# Tracing a nanobody interface on a BsuPI domain-containing protein

The target was an intracellular proteinase inhibitor BsuPI domain-containing protein from Bacillaceae.

Target sequence: MKKTLLFLCIILLSACTNKTDEGKEVTAPMEKTNQVLLKASAEGSADQAVLKLIIQNDTDIKKTFSFQTGQTYELTVLDSEGKEMYKYSKGKMFTQALREIALEPGEKKVYQEVWGYDKKVSPGEYKVIAVFLGKEKGGETLTAKGTLEIPES

Starting nanobody, numbered sequentially along the chain: QVQLVESGGGLVQAGGSLKVSCAASGRDFDIYQMAWFRQAPGKEREFVSGIGVSGSTEYADSVKGRFTISRDNTKNTVSLQMDSLKPEDTAVYYCAALVVGLGRISNAGVINYWGQGTQVTVSS

Modelled complex:
Amino acid sequence: MKKTLLFLCIILLSACTNKTDEGKEVTAPMEKTNQVLLKASAEGSADQAVLKLIIQNDTDIKKTFSFQTGQTYELTVLDSEGKEMYKYSKGKMFTQALREIALEPGEKKVYQEVWGYDKKVSPGEYKVIAVFLGKEKGGETLTAKGTLEIPES
Amino acid sequence: QVQLVESGGGLVQAGGSLKVSCAASGRDFDIYQMAWFRQAPGKEREFVSGIGVSGSTEYADSVKGRFTISRDNTKNTVSLQMDSLKPEDTAVYYCAALVVGLGRISNAGVINYWGQGTQVTVSS
């Protein structure tokens, strides 16, 4: 009796049909249920890129993040040589105010920015760096790296 | 999520050479600007040298021409070769990391991660 375990590391039937074997496969992520996860993603077009920062509290406890300014995150795009092509905060002013953001257990927040290319950008692969500027007490800022593909115009 | 561990400190005679190294653990080393700072007894921590994600380098005037910073992204290391050492170079040397885009690596106030430091002592 072959199970359809190929698609969840043990599901035989085409891994893409259904990855709902969470009960078995996801028990391994017990060490990950105690993390706040940060992801960066991007979708590029000929004249703009949509950049996302996704933060998720994958723990069983409420997480509270403190900020020193009105800036919640930074998003930076680099070319293949490490040149800064975009920075979210460039040319912006932020308040100097203490504030907090809380994430309940399982809560996810998505932040999105649109980069309209003011000048020509070459088609190709770019790095997207996301930083969530809030800190837990005694903690560090969270960072993530993503990829942006800019198509030919 | 980067931890920094310095090594290679020690005692050296004036005019001698020493290499300190910093091993970075964690993901995405290639998005961090890296630097060395130092702190002599009774003084503030000061910038020594930095190296960007593109490999561009920066040096404090007091060490320019004598110190060489380098990085190896395959080994997740940054190194500082220190030549022509002077007693004034005696300090604890700290490795520092700053995500690209968050400011200048020479500004201690914006550094994301610090190492524990390694002692360099230059006897006259």

All structures here were modeled, and every effect on binding is a computed estimate that has not been tested by experiment.

## CDR1 and CDR3 against the target's strands

The first variant combined D30N in the binder's CDR1 with G101R in its CDR3, and its predicted strength of binding shrank sharply. D30 had formed salt bridges with target K127 and K145, while the backbone of G101 had hydrogen-bonded to target K87. Asparagine removed a negative charge, and arginine added a bulky positive group near a lysine. Either could have been responsible, and the variant had no reliable pose to inspect. The starting design remained the current lead.

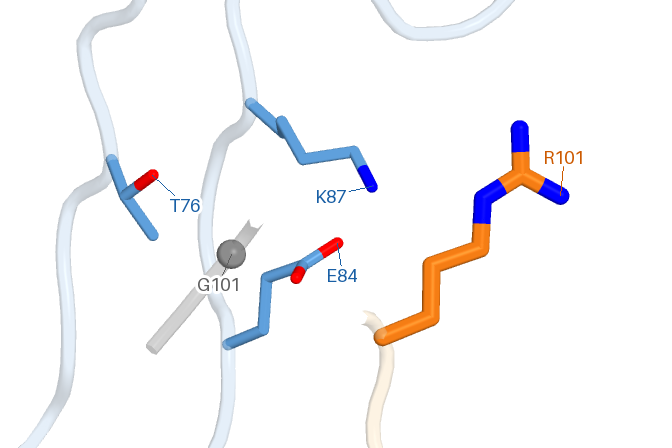
G101R laid onto the earlier pose near target T76, E84 and K87, with the old side chain in gray, the new one in orange and target residues in blue. Each close-up shows one of several predicted models, with close polar atoms joined by dashes; a bond that most other predictions lack is treated as absent in the text.

Computationally, the binder carrying Y32Q and V99S bound far less favorably than the current lead. Y32 had hydrogen-bonded to target T143, and V99 had rested against target V131 and T143. The model could not place this variant with confidence. Trading an aromatic ring and a branched hydrocarbon for polar groups plausibly cost packing, although the two effects could not be separated.

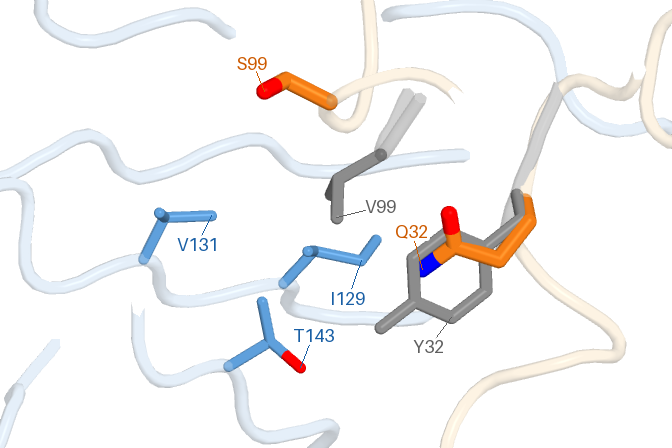
V99S and Y32Q overlaid on the earlier pose, with target I129, V131 and T143.

The model suggested that G101T alone left affinity much lower than before, with no dependable pose. Threonine retains the backbone atoms needed for a hydrogen bond to target K87, but its branched side chain may have crowded the surface or disfavored a loop shape that glycine allowed.

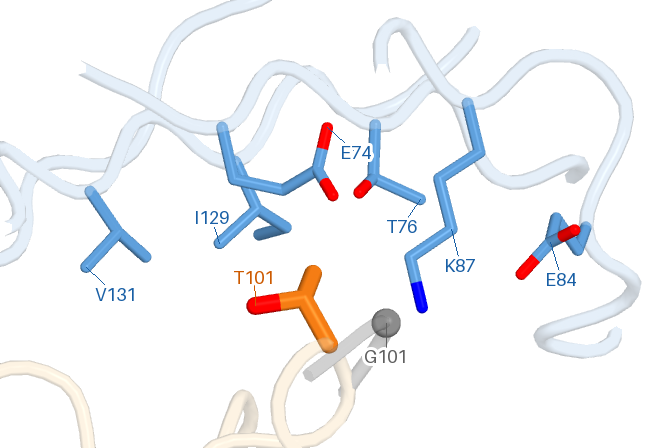
G101T among target E74, T76, E84, K87, I129 and V131.

For the L102E variant, computed binding weakened greatly. Binder L102 had lain against target E74 and V131. The new pose was uncertain, but a carboxylate would be expected to suit neither neighbor, repelling the glutamate while offering the valine a poor nonpolar partner.

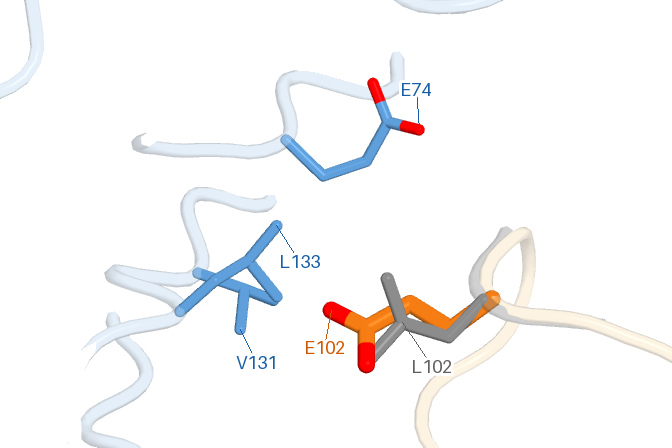
L102E laid onto the earlier pose beside target E74, V131 and L133.

The binder carrying D30H and the CDR2 mutation S54A compared very unfavorably with the current lead in predicted binding, and no convincing complex emerged. S54 had only grazed target E81, whereas D30 had paired with two target lysines, which a mostly neutral histidine could not do in the same way. That made D30H the likelier cause, though it was not tested alone.

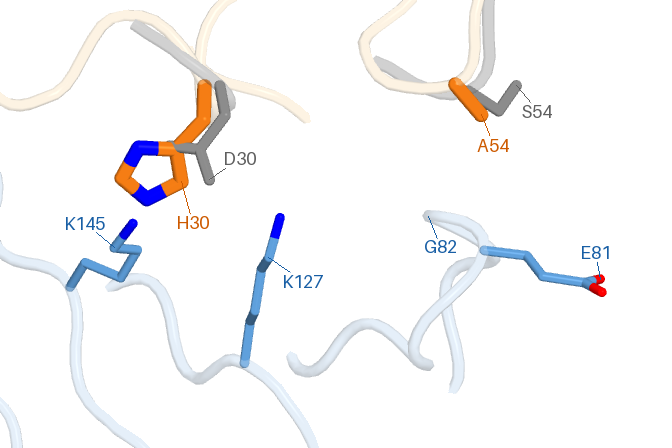
D30H and S54A overlaid on the earlier pose, with target E81, G82, K127 and K145.

According to the model, G101L left affinity far below that of the current lead, again without a trustworthy pose. Variants with charged, polar and nonpolar side chains at this binder position had now all fared badly. The shared problem was probably the loss of glycine's small size or backbone freedom.

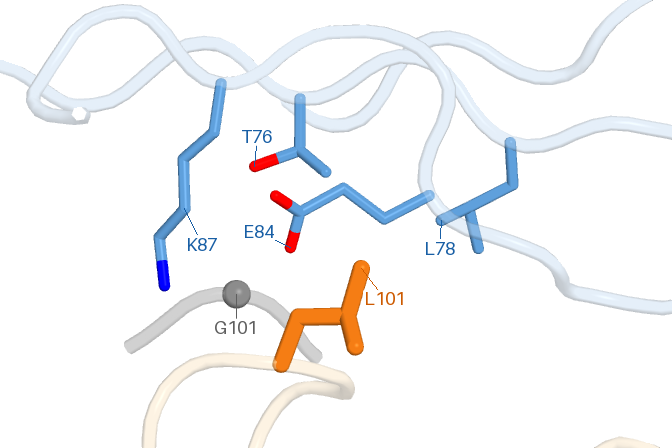
G101L near target T76, L78, E84 and K87.

## In and around the contact loops

For the variant with M34I and R104P, the predicted strength of binding persisted at about the same level. Neither binder position made a lasting contact with the target before or after, which may explain why even a proline in CDR3 was tolerated. The pair was not carried forward.

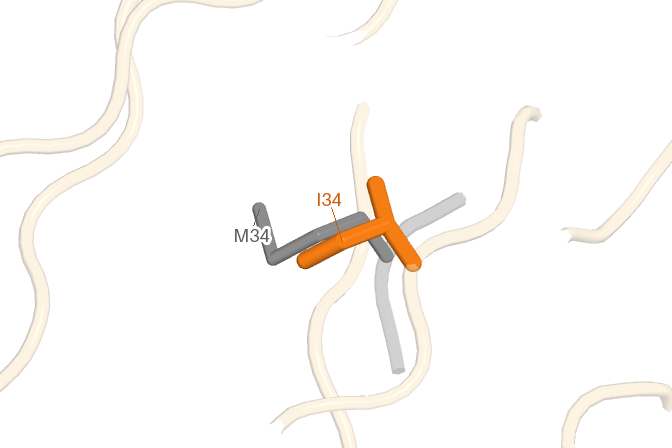
M34I, with no target residue close enough to be drawn.

In the calculation, the binder carrying I31Q and Y32K bound much less well than the current lead and could not be positioned reliably. I31 had packed against target I129 and K145, and Y32 had hydrogen-bonded to target T143. Glutamine made a nonpolar contact polar, while lysine added positive charge to a loop facing target K127 and K145. Both were plausible liabilities.

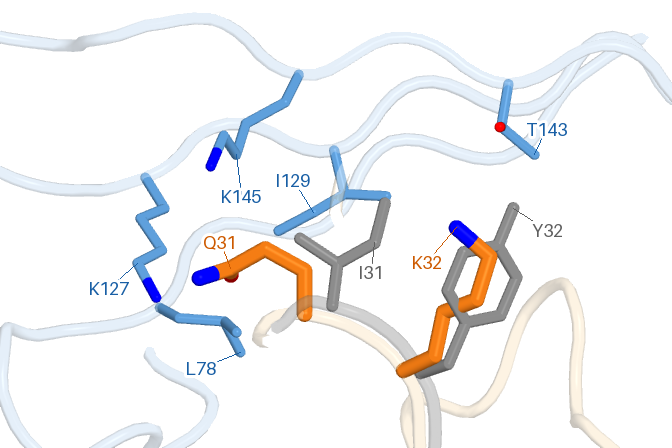
I31Q and Y32K laid onto the earlier pose, with target L78, K127, I129, T143 and K145.

The model indicated that Y113F left affinity much lower than before. Binder Y113 had leaned on target E140 and hydrogen-bonded to the backbone of target T141. Phenylalanine kept the ring and lacked only the hydroxyl, so the result pointed to that group's hydrogen bonding, although the variant's pose was too uncertain to confirm it.

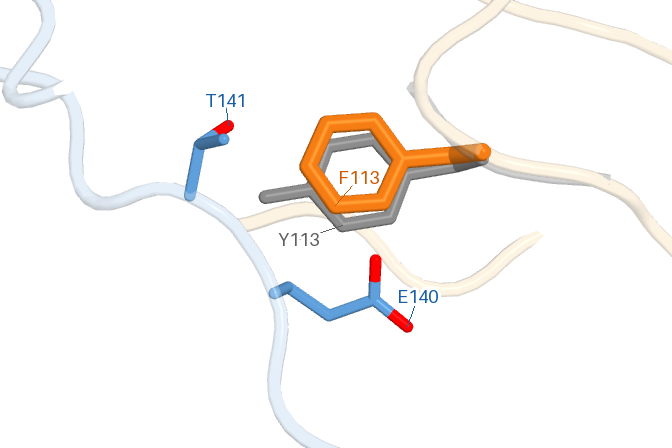
Y113F overlaid on the earlier pose beside target E140 and T141.

With I31V and V100I together, the computed strength of binding fell steeply, and no clear pose was found. Both original residues had touched target I129, with I31 also reaching target K145 and V100 reaching target L78. One side chain lost a carbon and the other gained one. Since both stayed hydrophobic, this patch seemed sensitive to exact shape at one or both positions.

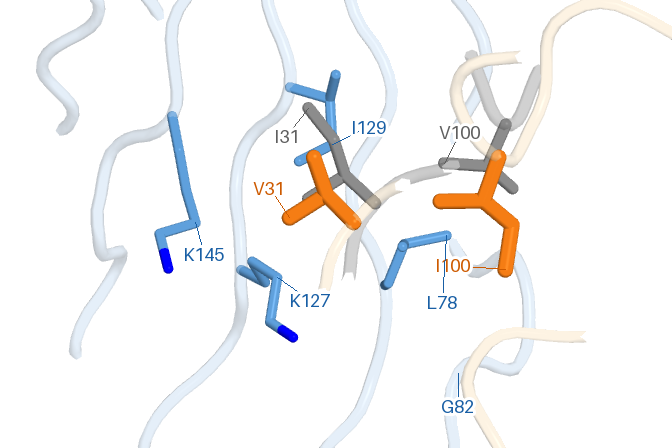
I31V and V100I with target L78, G82, K127, I129 and K145.

## CDR2 and the target's E81–K83 loop

Computationally, the binder carrying S54D bound more favorably than the current lead and took its place. Serine had barely reached target E81, whereas aspartate settled against target G82. Elsewhere, binder V99 lost its packing with target V131. The added contact may have helped, as may attraction to nearby target K83, but no salt bridge was seen.

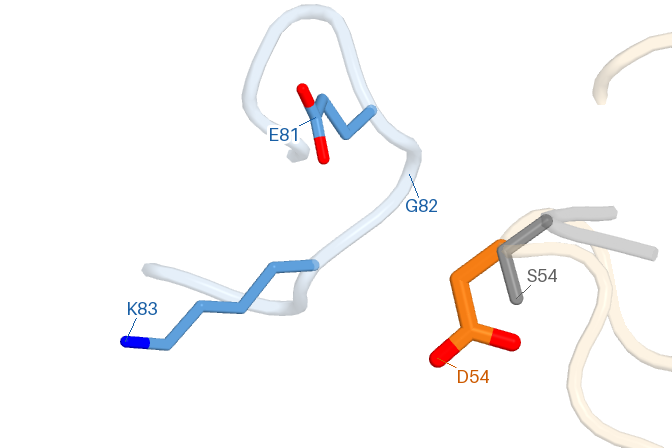
S54D beside target E81, G82 and K83.

The model suggested that D54K left affinity far lower than in the new lead, so D54 stayed. The contact with target G82 gave way to an unresolved pose. Lysine might have seemed a partner for target E81, but the result was more consistent with repulsion from target K83, or with too long a side chain.

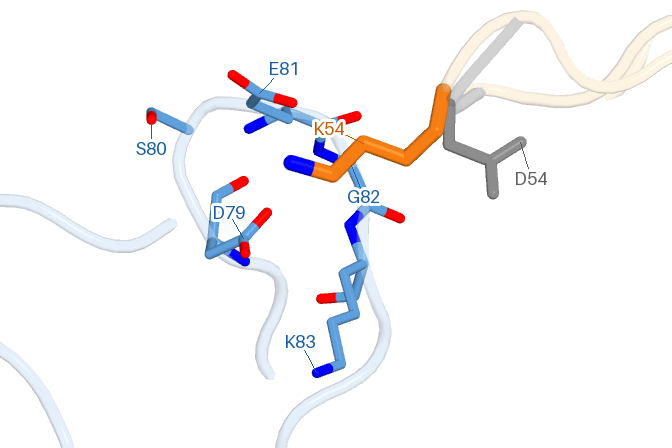
D54K laid onto the earlier pose near target D79, S80, E81, G82 and K83.

For the variant with Q33G and V53T, predicted binding grew stronger, and both mutations joined S54D in the current lead. Binder V53 had packed against target G82. Threonine, similar in shape but bearing a hydroxyl, hydrogen-bonded to that residue's backbone. This offered an attractive explanation, but Q33G could have contributed indirectly, despite making no steady target contact before or after. The hydrogen bond from binder G101 to target K87 disappeared, suggesting that it was dispensable.

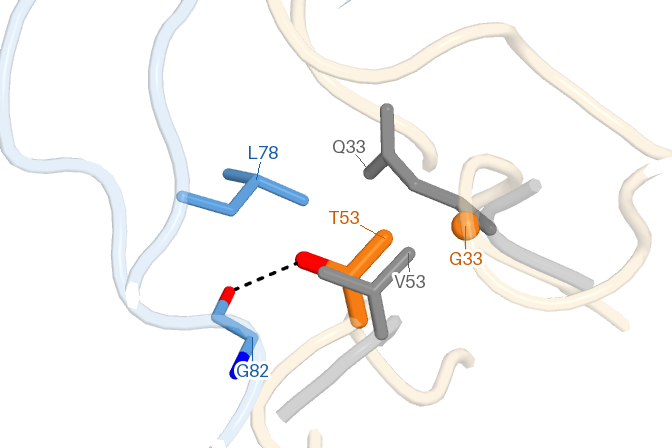
V53T and Q33G with target L78 and G82.

## The center and rim of the interface

The binder carrying D28Q and V100M was computed to bind far less favorably than the current lead. D28 had packed against target K145 and formed a salt bridge with it, while V100 had nestled among target T76, L78 and I129. Glutamine gave up the charge, and methionine may have been too long for that site. The variant had no credible pose, and neither mutation could be singled out.

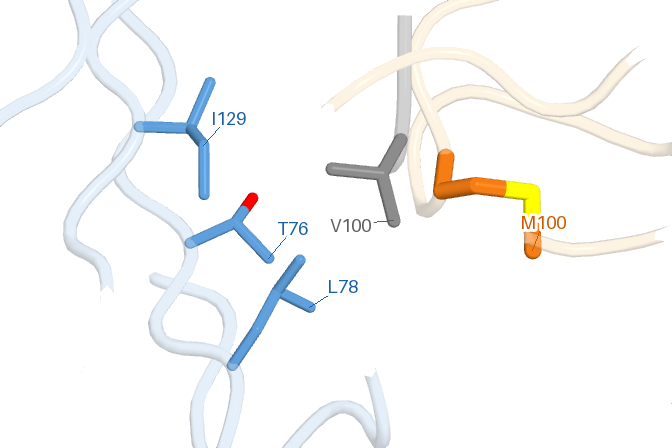
V100M overlaid on the earlier pose, with target T76, L78 and I129.

In the model, G101N with Y113L left affinity much lower than before. Where G101 had only brushed the target, N101 hydrogen-bonded to target E84 and packed against target K87. L113, however, lost the packing and hydrogen bond that Y113 by then made with target E140. Binder L102 also lost contact with target E74, while binder D30 gained packing against target K127. The new contacts evidently did not offset the costs, and earlier single mutations had implicated both positions.

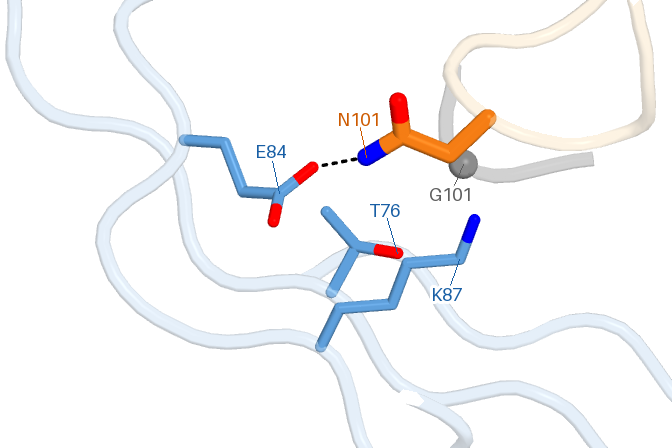
G101N beside target T76, E84 and K87.

For the variant with G109A and N112Q, the expected strength of binding grew, making it the current lead. Neither CDR3 position had held a steady target contact, and afterward only Q112 lightly touched target T141. Elsewhere, binder T53 gained packing against target L78, and binder V99 regained it against target V131. The mutated residues' own contacts did not explain the gain; a subtle change in how CDR3 sat was one possibility.

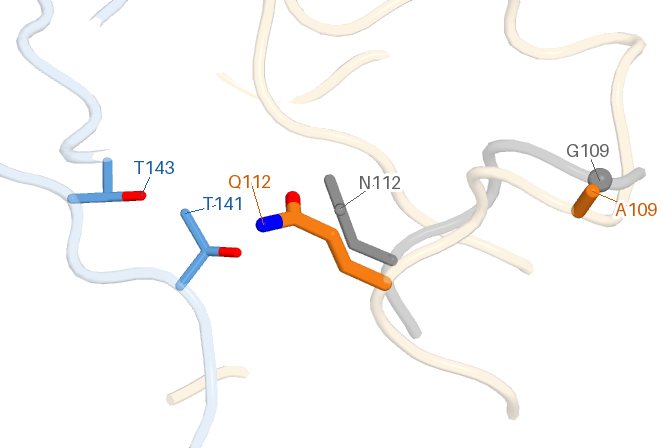
N112Q and G109A with target T141 and T143.

## CDR2 and CDR1 near the target's lysines

Computationally, the binder carrying T53R bound very unfavorably compared with the current lead. Threonine had packed against target L78 and G82 and hydrogen-bonded to the G82 backbone. Arginine kept none of this and brought its positive charge close to target K127, probably causing repulsion. Other contacts shifted too: binder D54 lost target K83, binder V100 lost target T76, and binder V99 moved from target V131 to I129 and T143. A new hydrogen bond from binder Q1 to the backbone of target T143 did not compensate.

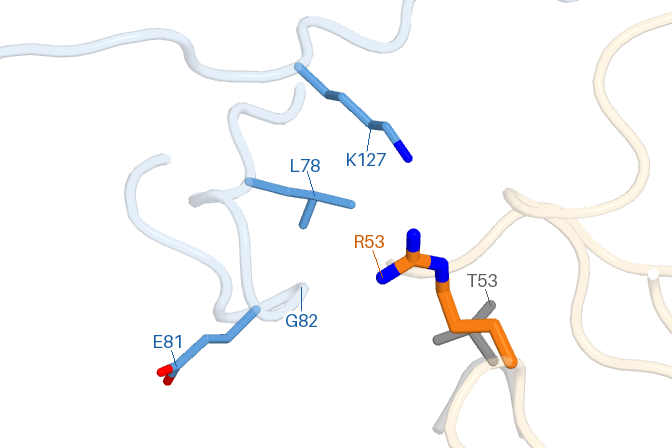
T53R near target L78, E81, G82 and K127, with the old binder laid onto the new pose.

The model suggested that D28E with D54S left affinity far lower than before. E28 still lay against target K145 but no longer formed the salt bridge, so preserving charge had not preserved the interaction. Where D54 had packed against target K83, serine only skimmed target E81, G82 and K83, and binder T53 lost its packing with G82. Either mutation could have contributed, and neither was kept.

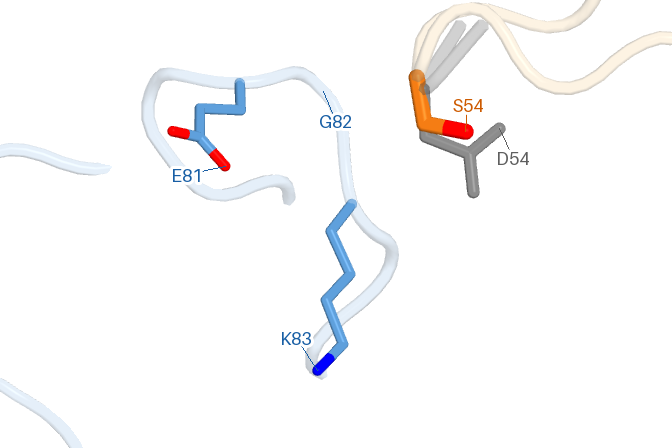
D54S beside target E81, G82 and K83.

## The whole interface

The best design carried Q33G, V53T, S54D, G109A and N112Q. It was predicted to bind far better than the starting nanobody, and its interface was modeled with confidence.

Final sequence: QVQLVESGGGLVQAGGSLKVSCAASGRDFDIYGMAWFRQAPGKEREFVSGIGTDGSTEYADSVKGRFTISRDNTKNTVSLQMDSLKPEDTAVYYCAALVVGLGRISNAAVIQYWGQGTQVTVSS

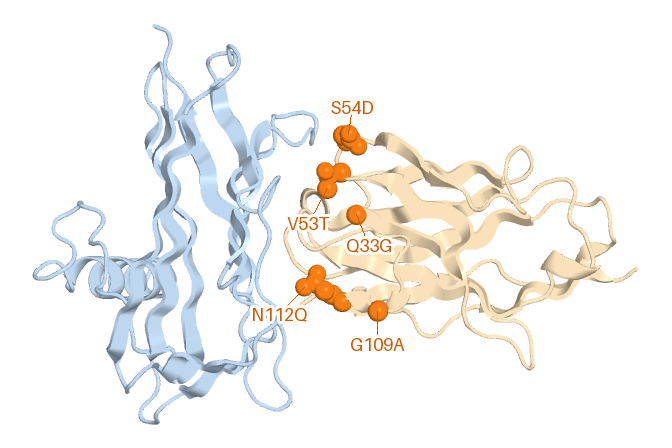
The final complex, with the target in pale blue, the binder in pale orange and side chains that differ from the start as orange spheres.

The predictions favored a binder with closely fitted nonpolar side chains over the target's strands: I31 against target I129 and K145, V99 against target V131, V100 against target T76, L78 and I129, and L102 against target E74, V131 and L133. Beside this patch, they favored aspartates at binder positions 28 and 30, facing target K145 and K127. Of these six positions, only 102 was tested alone.

At the edges, they favored a small hydrogen-bonding threonine at binder position 53 for the target G82 backbone, aspartate at 54 beside target K83, and tyrosine at 113, hydroxyl included, against target E140. Binder position 101 did best as glycine.

The predictions argued against positive charge at binder positions 53 and 54, negative charge at 102, and added bulk at 101. They also favored caution with seemingly conservative swaps at established contacts, where length, branching or a single hydroxyl appeared to matter.